# Designing a helical minibinder against a histidine kinase

The starting design was a 73-residue minibinder of two helices, modelled against a histidine kinase from Planotetraspora silvatica. The target sequence may represent only one domain of that protein.

Target sequence: MRARDLVSDFPTVTLDTPALEAARLLADRDLPGLIVVDDRNRPLTILPGTQVLRLAVPRYCQDDPALARVVDEAHADAFMRALGSKTVRECMPEQPRELAIAGSHATVLEMAALMARIHSPLVAVVDSGRLVGAVTLRALLDHVLAA

Starting binder: SEEERERILESLALLYLLLDVLEDMYEEYEEEAEETEDEDMYEMYKEDMEEAEKYMEMAEQLIEKLEEILANQ

Predicted structure:
């Protein structure tokens, strides 16, 4: 079993992607983060999900998701203004995290070792230096535990 | 068979590596939960910790089963 057998399509953003779009991807897909790529689809770094979601979700909505459904128009406008003025670049931490990267032929064991060494639950899979997708910790766990 | 034994040993190596990653994630979530003053974020991190613990328990149970199989060969 190799990276190409477990890789899944994984959402990406660029540094110029609006923060609202990034927040929508994180929330809709329940992701630990997003892979940041350049204009040639080469992976650069990871954008931690907590960094973007903290800015995008009003505090009272973070406390009670049911209350988020009743947020009035004024609060929705403030939420949209906070997101609409920012890009992924503006949400990045000062020291970007190291991105774990492997080729499509990497074994399951090699990917797990890389995750452990980098302290990352995610490995970006590349082919000829360009992103194909990712293998997540959940994907590896599901593979091993299904056996 | 010798092929089966080799597959079990590889699975054990993989499970131990994944436990290391899970432990790292658990500790990160725990630290973040201690640092946040946002109650919703705190609850989110606690849920992530619980998920990691569930996977760790499942992995440990499988390790025990596989090691028992090797011991009975």
């Amino acid at each position: 079993m190799r990276a190409r057998d477990l890789v899944s399509d994984f959402p990406t953003v660029t540094l110029d992607t609006p923060a609202l779009e990034a927040a929508r991807l994180l929330a809709d897909r329940d992701l630990p983060g997003l892979i940041v790529v350049d204009d040639r689809n080469r992976p650069l770094t990871i954008l931690p999900g907590t960094q973007v979601l903290r800015l995008a979700v009003p505090r009272y909505c973070q406390d009670d998701p049911a209350l988020a459904r009743v947020v009035d128009e004024a609060h929705a406008d403030a939420f949209m203004r906070a997101l609409g003025s920012k890009t992924v670049r503006e949400c990045m931490p000062e020291q970007p995290r190291e991105l774990a990267i492997a080729g499509s032929h990497a074994t399951v064991l090699e990917m797990a070792a890389l995750m452990a060494r980098i302290h990352s639950p995610l490995v970006a899979v590349v082919d000829s230096g360009r992103l194909v997708g990712a293998v997540t910790l959940r994907a590896l766990l599901d593979h091993v535990l299904a056996a | 068979s010798e092929e089966e034994r080799e597959r079990i040993l590889e699975s054990l190596a993989l499970l131990y590596l994944l436990l290391d990653v899970l432990e790292d994630m658990y500790e990160e979530y725990e630290e973040e939960a201690e640092e946040t003053e946002d109650e919703d974020m705190y609850e989110m991190y606690k849920e992530d910790m619980e998920e990691a613990e569930k996977y760790m328990e499942m992995a440990e149970q499988l390790i025990e089963k596989l090691e028992e199989i090797l011991a009975n060969q």

All structures and outcomes here were computed, with no experimental measurement of binding.

The binder's first helix laid Leu14, Leu15, Leu17, Leu18, Val21, Leu22 and Met25 along a largely hydrophobic surface, formed by the target's helices at Val108 to Ala116 and Leu137 to Val144, together with Pro121. Further along, binder Asp24 hydrogen-bonded to target His119, and binder Glu28 formed a salt bridge with target Arg97.

The second helix ran back alongside, bringing Tyr45 to target Thr50, Glu51 to target Arg138, and Tyr55, Met58 and Leu62 to target Leu145. Each trial mutated the working design, meaning the best one so far, and was compared with it.

## The hydrophobic face and its borders

The first trial, Val21Ala, sharply decreased predicted affinity. Binder Val21 had nestled among target Met115, Ala116 and Leu137, and the alanine variant could not be placed reliably on the target. Removing two methyl groups probably spoiled a close fit.

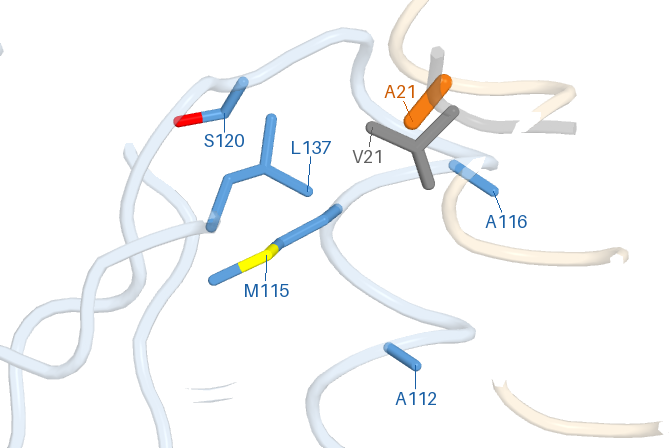
Val21Ala beside target Met115, Ala116 and Leu137, with the old side chain gray, the new one orange and target residues blue. Here and below, any dashes link polar atoms that lie close in one sampled model; the text follows the consensus of the predictions, so the two can differ.

Leu62Trp, on the second helix, underperformed in silico. Tryptophan met target Leu145 just as leucine had, so the larger ring found no new partner. Extra hydrophobic bulk seemed to offer nothing at this edge.

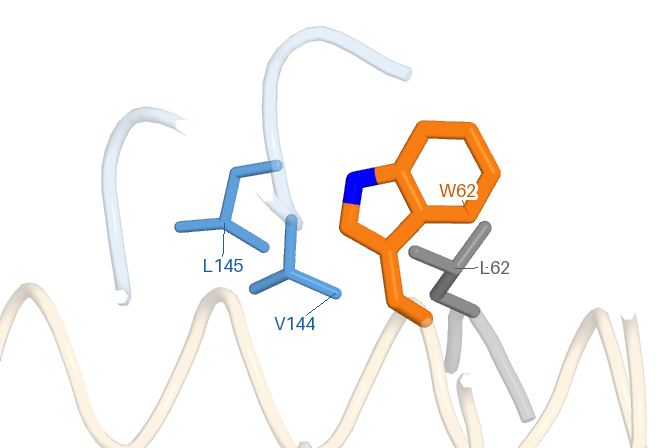
Leu62Trp near target Val144 and Leu145.

Glu28Lys/Glu39Tyr was predicted to be strongly deleterious, and left the binding pose uncertain. Binder Glu28 had paired with target Arg97, whereas Glu39 had no consistent partner. A positive lysine facing arginine was the likelier culprit, although the mutations were not tested separately.

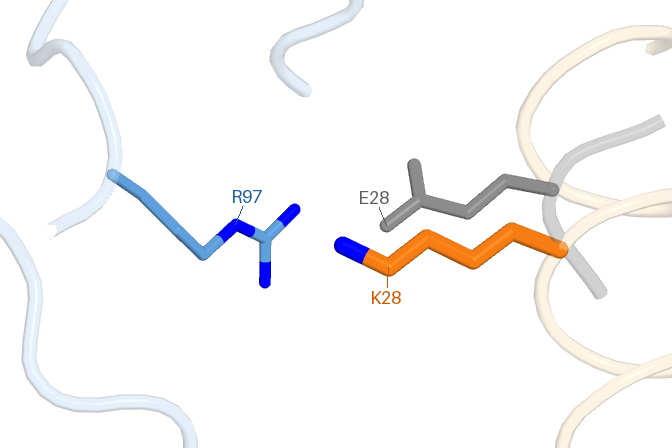
Glu28Lys beside target Arg97.

With Leu17Met/Asp40Arg, the modelled interface deteriorated greatly. Binder Leu17 had covered target Leu109, Ala112 and Ala113, and Asp40 had rested against target Gln62. No dependable pose emerged. Either the change of shape at 17 or the charge reversal at 40 could have been responsible.

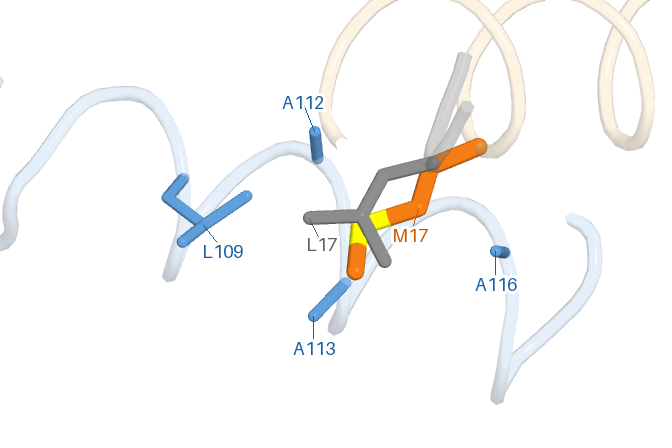
Leu17Met beside target Leu109, Ala112 and Ala113.

Val21Ile decreased predicted affinity. Isoleucine added just one carbon at the site between target Met115, Ala116 and Leu137, yet the binder's placement became uncertain. Together with the alanine result, this suggested a pocket suited closely to valine's size.

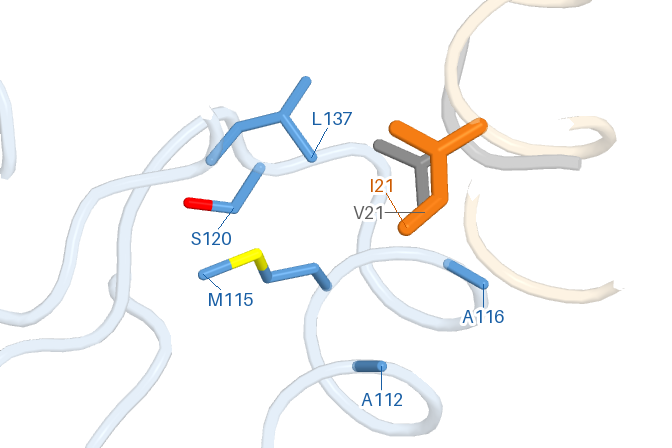
Val21Ile beside target Met115, Ala116 and Leu137.

## Around the turn between the helices

For Met41Leu, early in the second helix, the predicted effect was positive. Methionine had only grazed target Thr50, Arg54 and Gln62, while leucine settled against target Leu53. Elsewhere, binder Glu32 reached target Thr50, and binder Glu35 formed a salt bridge with target Arg54. The branched, less flexible side chain may have seated this end more firmly, although the new pose also brought binder Asp48 close to the similarly charged target Asp30. Leu41 entered the working design.

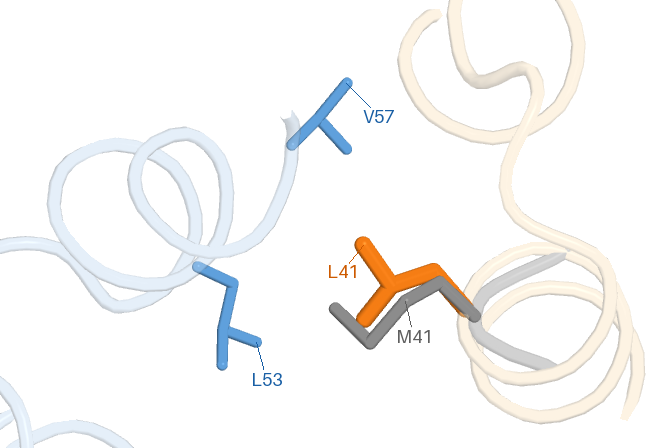
Met41Leu near target Leu53 and Val57, with the earlier binder superposed on the new pose.

## The flank of the first helix

Ala13Glu was predicted to be deleterious. Binder Ala13 had brushed target Leu109, and glutamate made fuller contact with it. Binder Leu18 and Met25 also gained contacts, with target Val144 and Leu137 respectively. These gains did not explain the decline, though holding a charge against a leucine may have been costly.

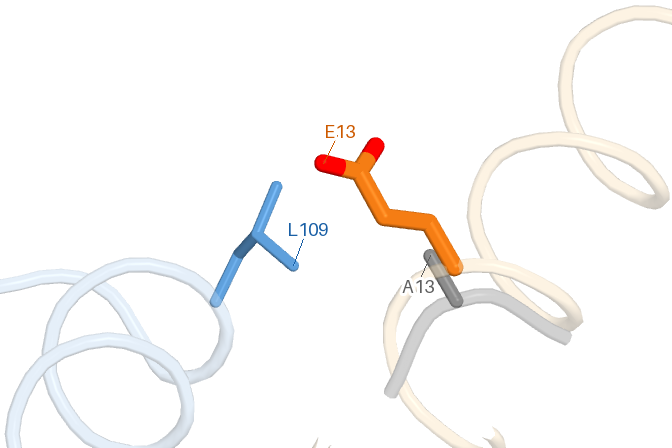
Ala13Glu beside target Leu109.

Leu17Phe underperformed by a wide margin in silico. In the working design, binder Leu17 lay over target Ala112 and Ala113, but the phenylalanine variant had no well-defined pose. Alanines leave a neighbouring side chain close to the helix backbone, where a rigid ring may have been hard to accommodate.

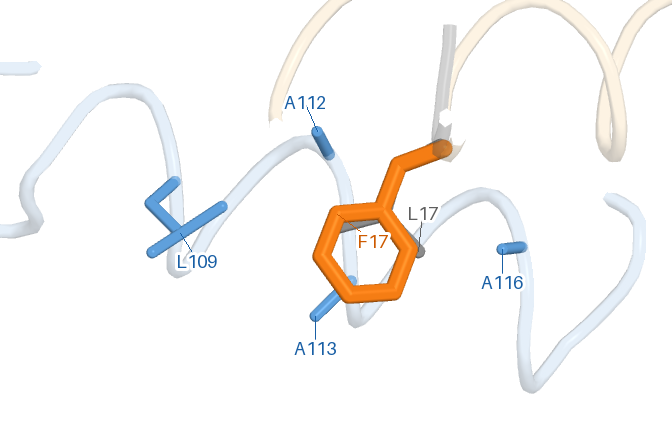
Leu17Phe near target Leu109, Ala112 and Ala113.

## The charged middle of the second helix

Glu51Arg had a large negative predicted effect. Binder Glu51 had sat between opposite target charges, forming a salt bridge with Arg138 while lying near Asp30. Arginine bridged to Asp30 instead, and binder Met25 gained contact with target Leu137. The exchange suggested that the Arg138 pairing was worth more than relief from Asp30.

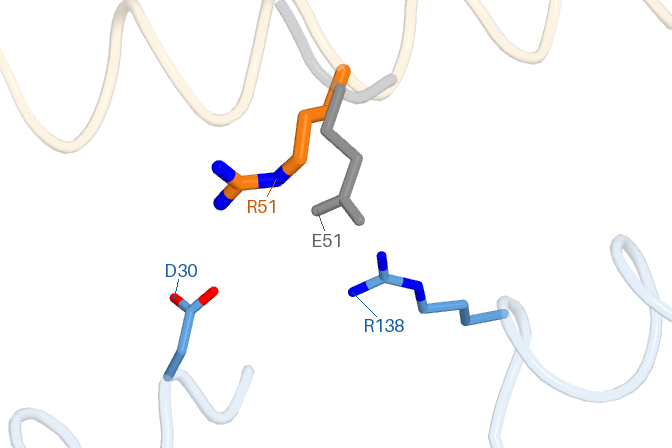
Glu51Arg with target Asp30 and Arg138.

Asp48Lys/Glu60Asn increased predicted affinity. At binder position 48, a like-charge encounter with target Asp30 became a salt bridge, this time with Glu51 left in place. Binder Met25 also reached target Leu137. Position 60 had no lasting target contact before or after, so Lys48 was the more plausible cause, but the trial did not isolate it. Both mutations were carried forward.

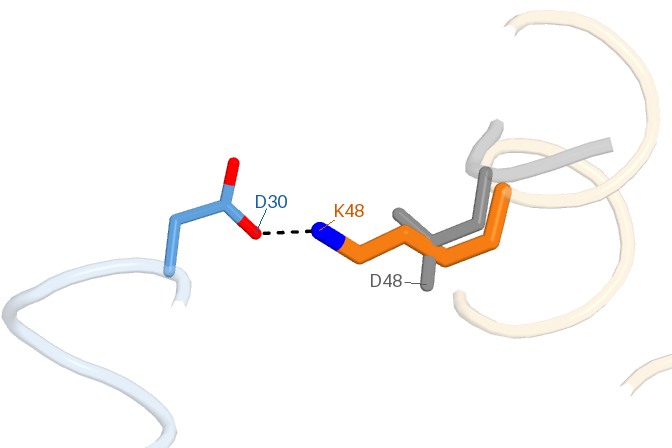
Asp48Lys beside target Asp30.

## Nonpolar contacts along both helices

Leu18Arg/Met44Tyr was predicted to be severely deleterious. Binder Leu18 had been tucked against target Leu137, Leu140 and Leu141, and Met44 had touched target Leu53. The variant could not be positioned with confidence. Burying a charge among leucines would be expected to cost a great deal, though the tyrosine may also have contributed.

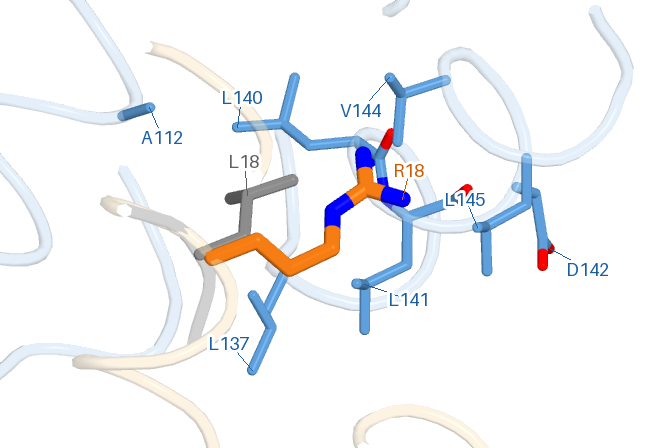
Leu18Arg near target Leu137, Leu140 and Leu141, with the variant superposed on the earlier design's pose.

Tyr55Pro made the modelled interface deteriorate sharply. Binder Tyr55 had lain against target Leu141 and Leu145 and hydrogen-bonded to target Asp142, whereas proline only skimmed Leu141. Binder Tyr45 also lost target Thr50, and the salt bridge from Glu51 to target Arg138 disappeared. Proline cannot donate a backbone hydrogen bond, so it probably disturbed the helix as well as removing the ring.

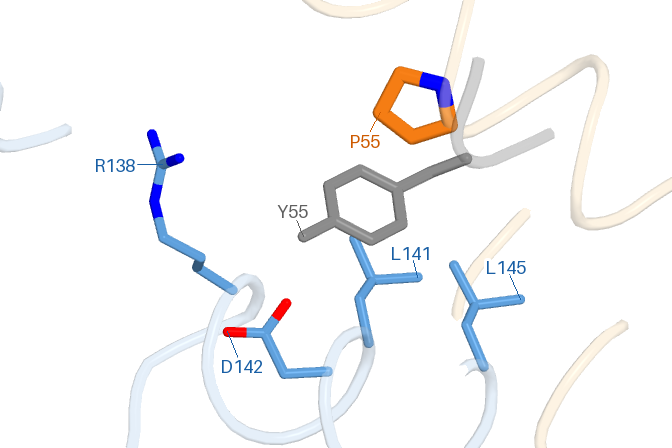
Tyr55Pro near target Leu141, Asp142 and Leu145.

Val21Ile, tried again on the updated working design, greatly decreased predicted affinity. This time the pose could be read, and isoleucine kept valine's partners, target Met115, Ala116 and Leu137. However, binder Leu22, Asp24 and Met25 lost close contacts with target Leu137, His119 and Pro121 respectively, while Leu14 gained target Leu109 and Leu18 gained target Val144. The extra carbon appeared to tilt the helix, lifting the stretch just beyond it.

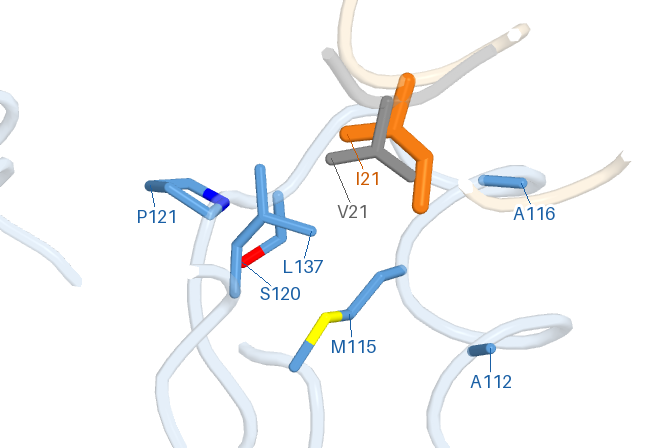
Val21Ile among target Met115, Ala116, Pro121 and Leu137.

The predicted effect of Leu15Pro was negative. Binder Leu15 had touched target Val144, and proline kept no consistent contact. Binder Leu22 lost target Leu137 and Tyr55 lost target Leu145, while Leu14, Leu18 and Ala59 picked up contacts. This reshuffling was consistent with a distorted first helix.

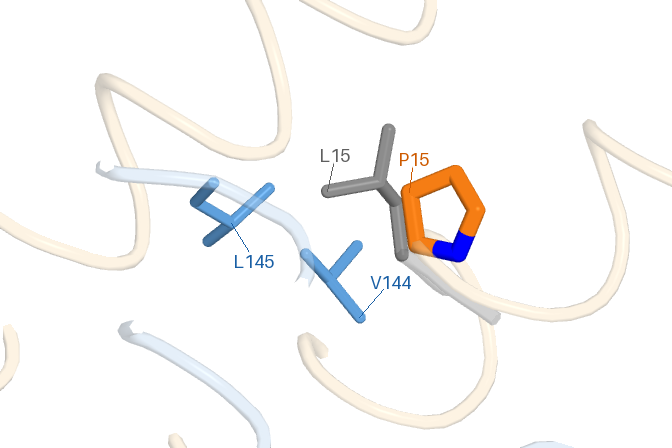
Leu15Pro near target Val144 and Leu145.

Leu41Glu fell far short of the working design in silico. Binder Leu41 had been lying against target Leu53 and Val57, but glutamate made only glancing contact with target Arg54. The salt bridge between binder Glu35 and that arginine vanished, and a new hydrogen bond from binder Tyr55 to target Arg138 did not compensate. With methionine and glutamate both ranking below leucine, this site appeared to favor a branched nonpolar side chain.

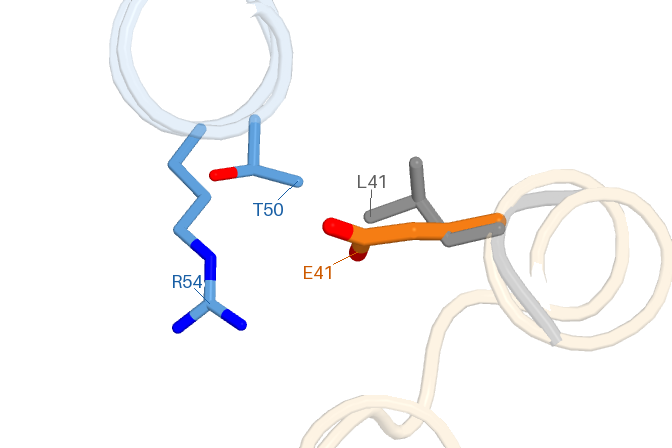
Leu41Glu near target Thr50 and Arg54, with the earlier binder superposed on the new pose.

## The rim of the interface

Leu62Lys improved the modelled interface. By this stage, binder Leu62 made only marginal contact with target Val144 and Leu145. Lysine formed a hydrogen bond to the backbone of Ala147, the last residue of the target sequence. Given the earlier tryptophan result, this edge seemed better served by a long polar side chain than by hydrophobic bulk. Lys62 joined the working design.

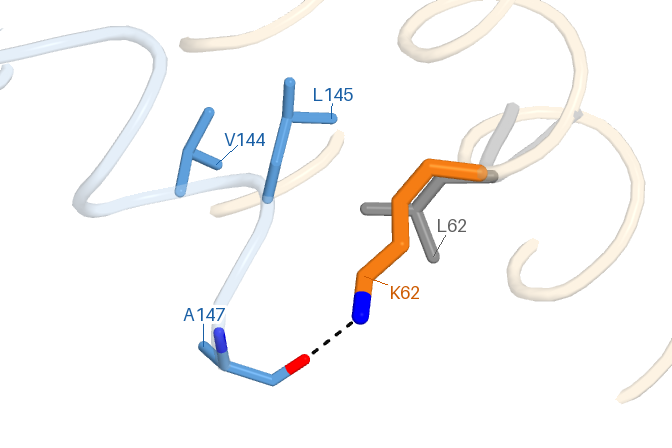
Leu62Lys near target Val144, Leu145 and Ala147.

Asp24Ser was predicted to be neutral. Like aspartate, serine at this binder position both touched target His119 and hydrogen-bonded to it, which suggested that the negative charge was dispensable. The working design kept Asp24.

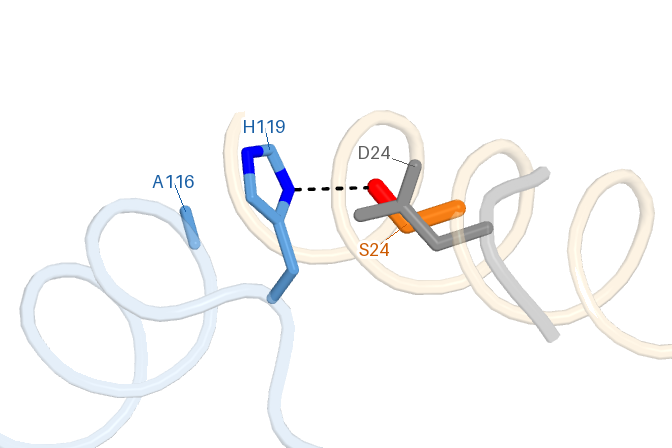
Asp24Ser beside target Ala116 and His119.

With Glu28Asp/Ala59Met, predicted affinity decreased. Binder Glu28 had bridged to target Arg97 and hydrogen-bonded to target Thr50, while the shorter aspartate bonded to target His119 instead. Methionine at 59 engaged target Leu141 and Leu145, where alanine had scarcely reached Leu145. Binder Leu18 shifted from target Leu137 toward Ala112 and Val144, Met25 lost target Pro121, and Glu37 met target Gln62. The lost salt bridge, the added bulk or both could have caused the decline.

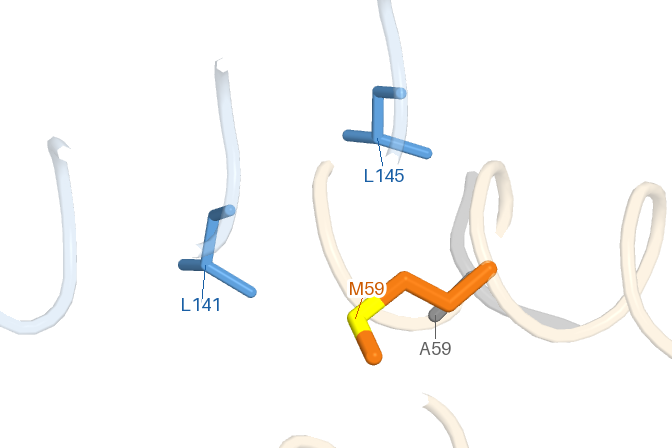
Ala59Met beside target Leu141 and Leu145.

## What this target wants

The best design overall carried Met41Leu/Asp48Lys/Glu60Asn/Leu62Lys. It far outperformed the starting design in silico, and its interface was predicted with confidence.

Final binder: SEEERERILESLALLYLLLDVLEDMYEEYEEEAEETEDEDLYEMYKEKMEEAEKYMEMANQKIEKLEEILANQ

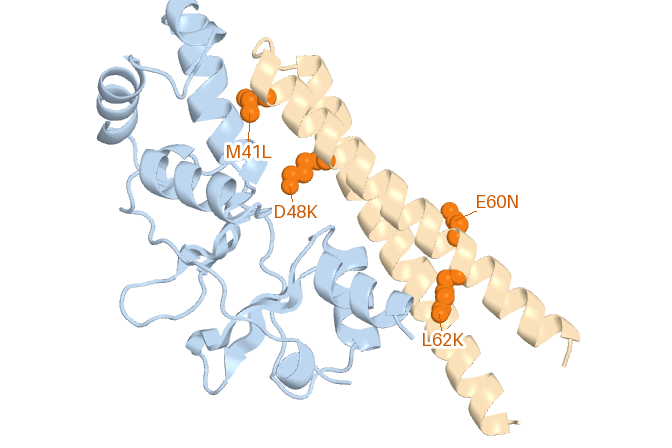
The final complex, with the target pale blue, the binder pale orange and the side chains that differ from the start as orange spheres.

The predictions favored keeping the hydrophobic stripe of the binder's first helix: leucines at 14, 15, 17, 18 and 22, valine at 21 and methionine at 25. Fit mattered, since both alanine and isoleucine fell short at 21, as did phenylalanine at 17. On the second helix, they favored Leu41 against target Leu53, and Tyr55 against target Leu141 and Leu145 with a hydrogen bond to Asp142.

Around that core, the favored pattern was complementary polar chemistry: binder Glu51 for target Arg138, Glu35 for target Arg54, and Lys62 for the backbone of target Ala147. Binder Glu28 for target Arg97 and Lys48 for target Asp30 fitted the same pattern, though both were tested only in paired mutations. At binder position 24, either aspartate or serine served target His119.

The predictions argued against prolines in the contact helices, charges facing the target's leucines, extra bulk where the fit was already close, and giving up the salt bridge to target Arg138 for one to Asp30.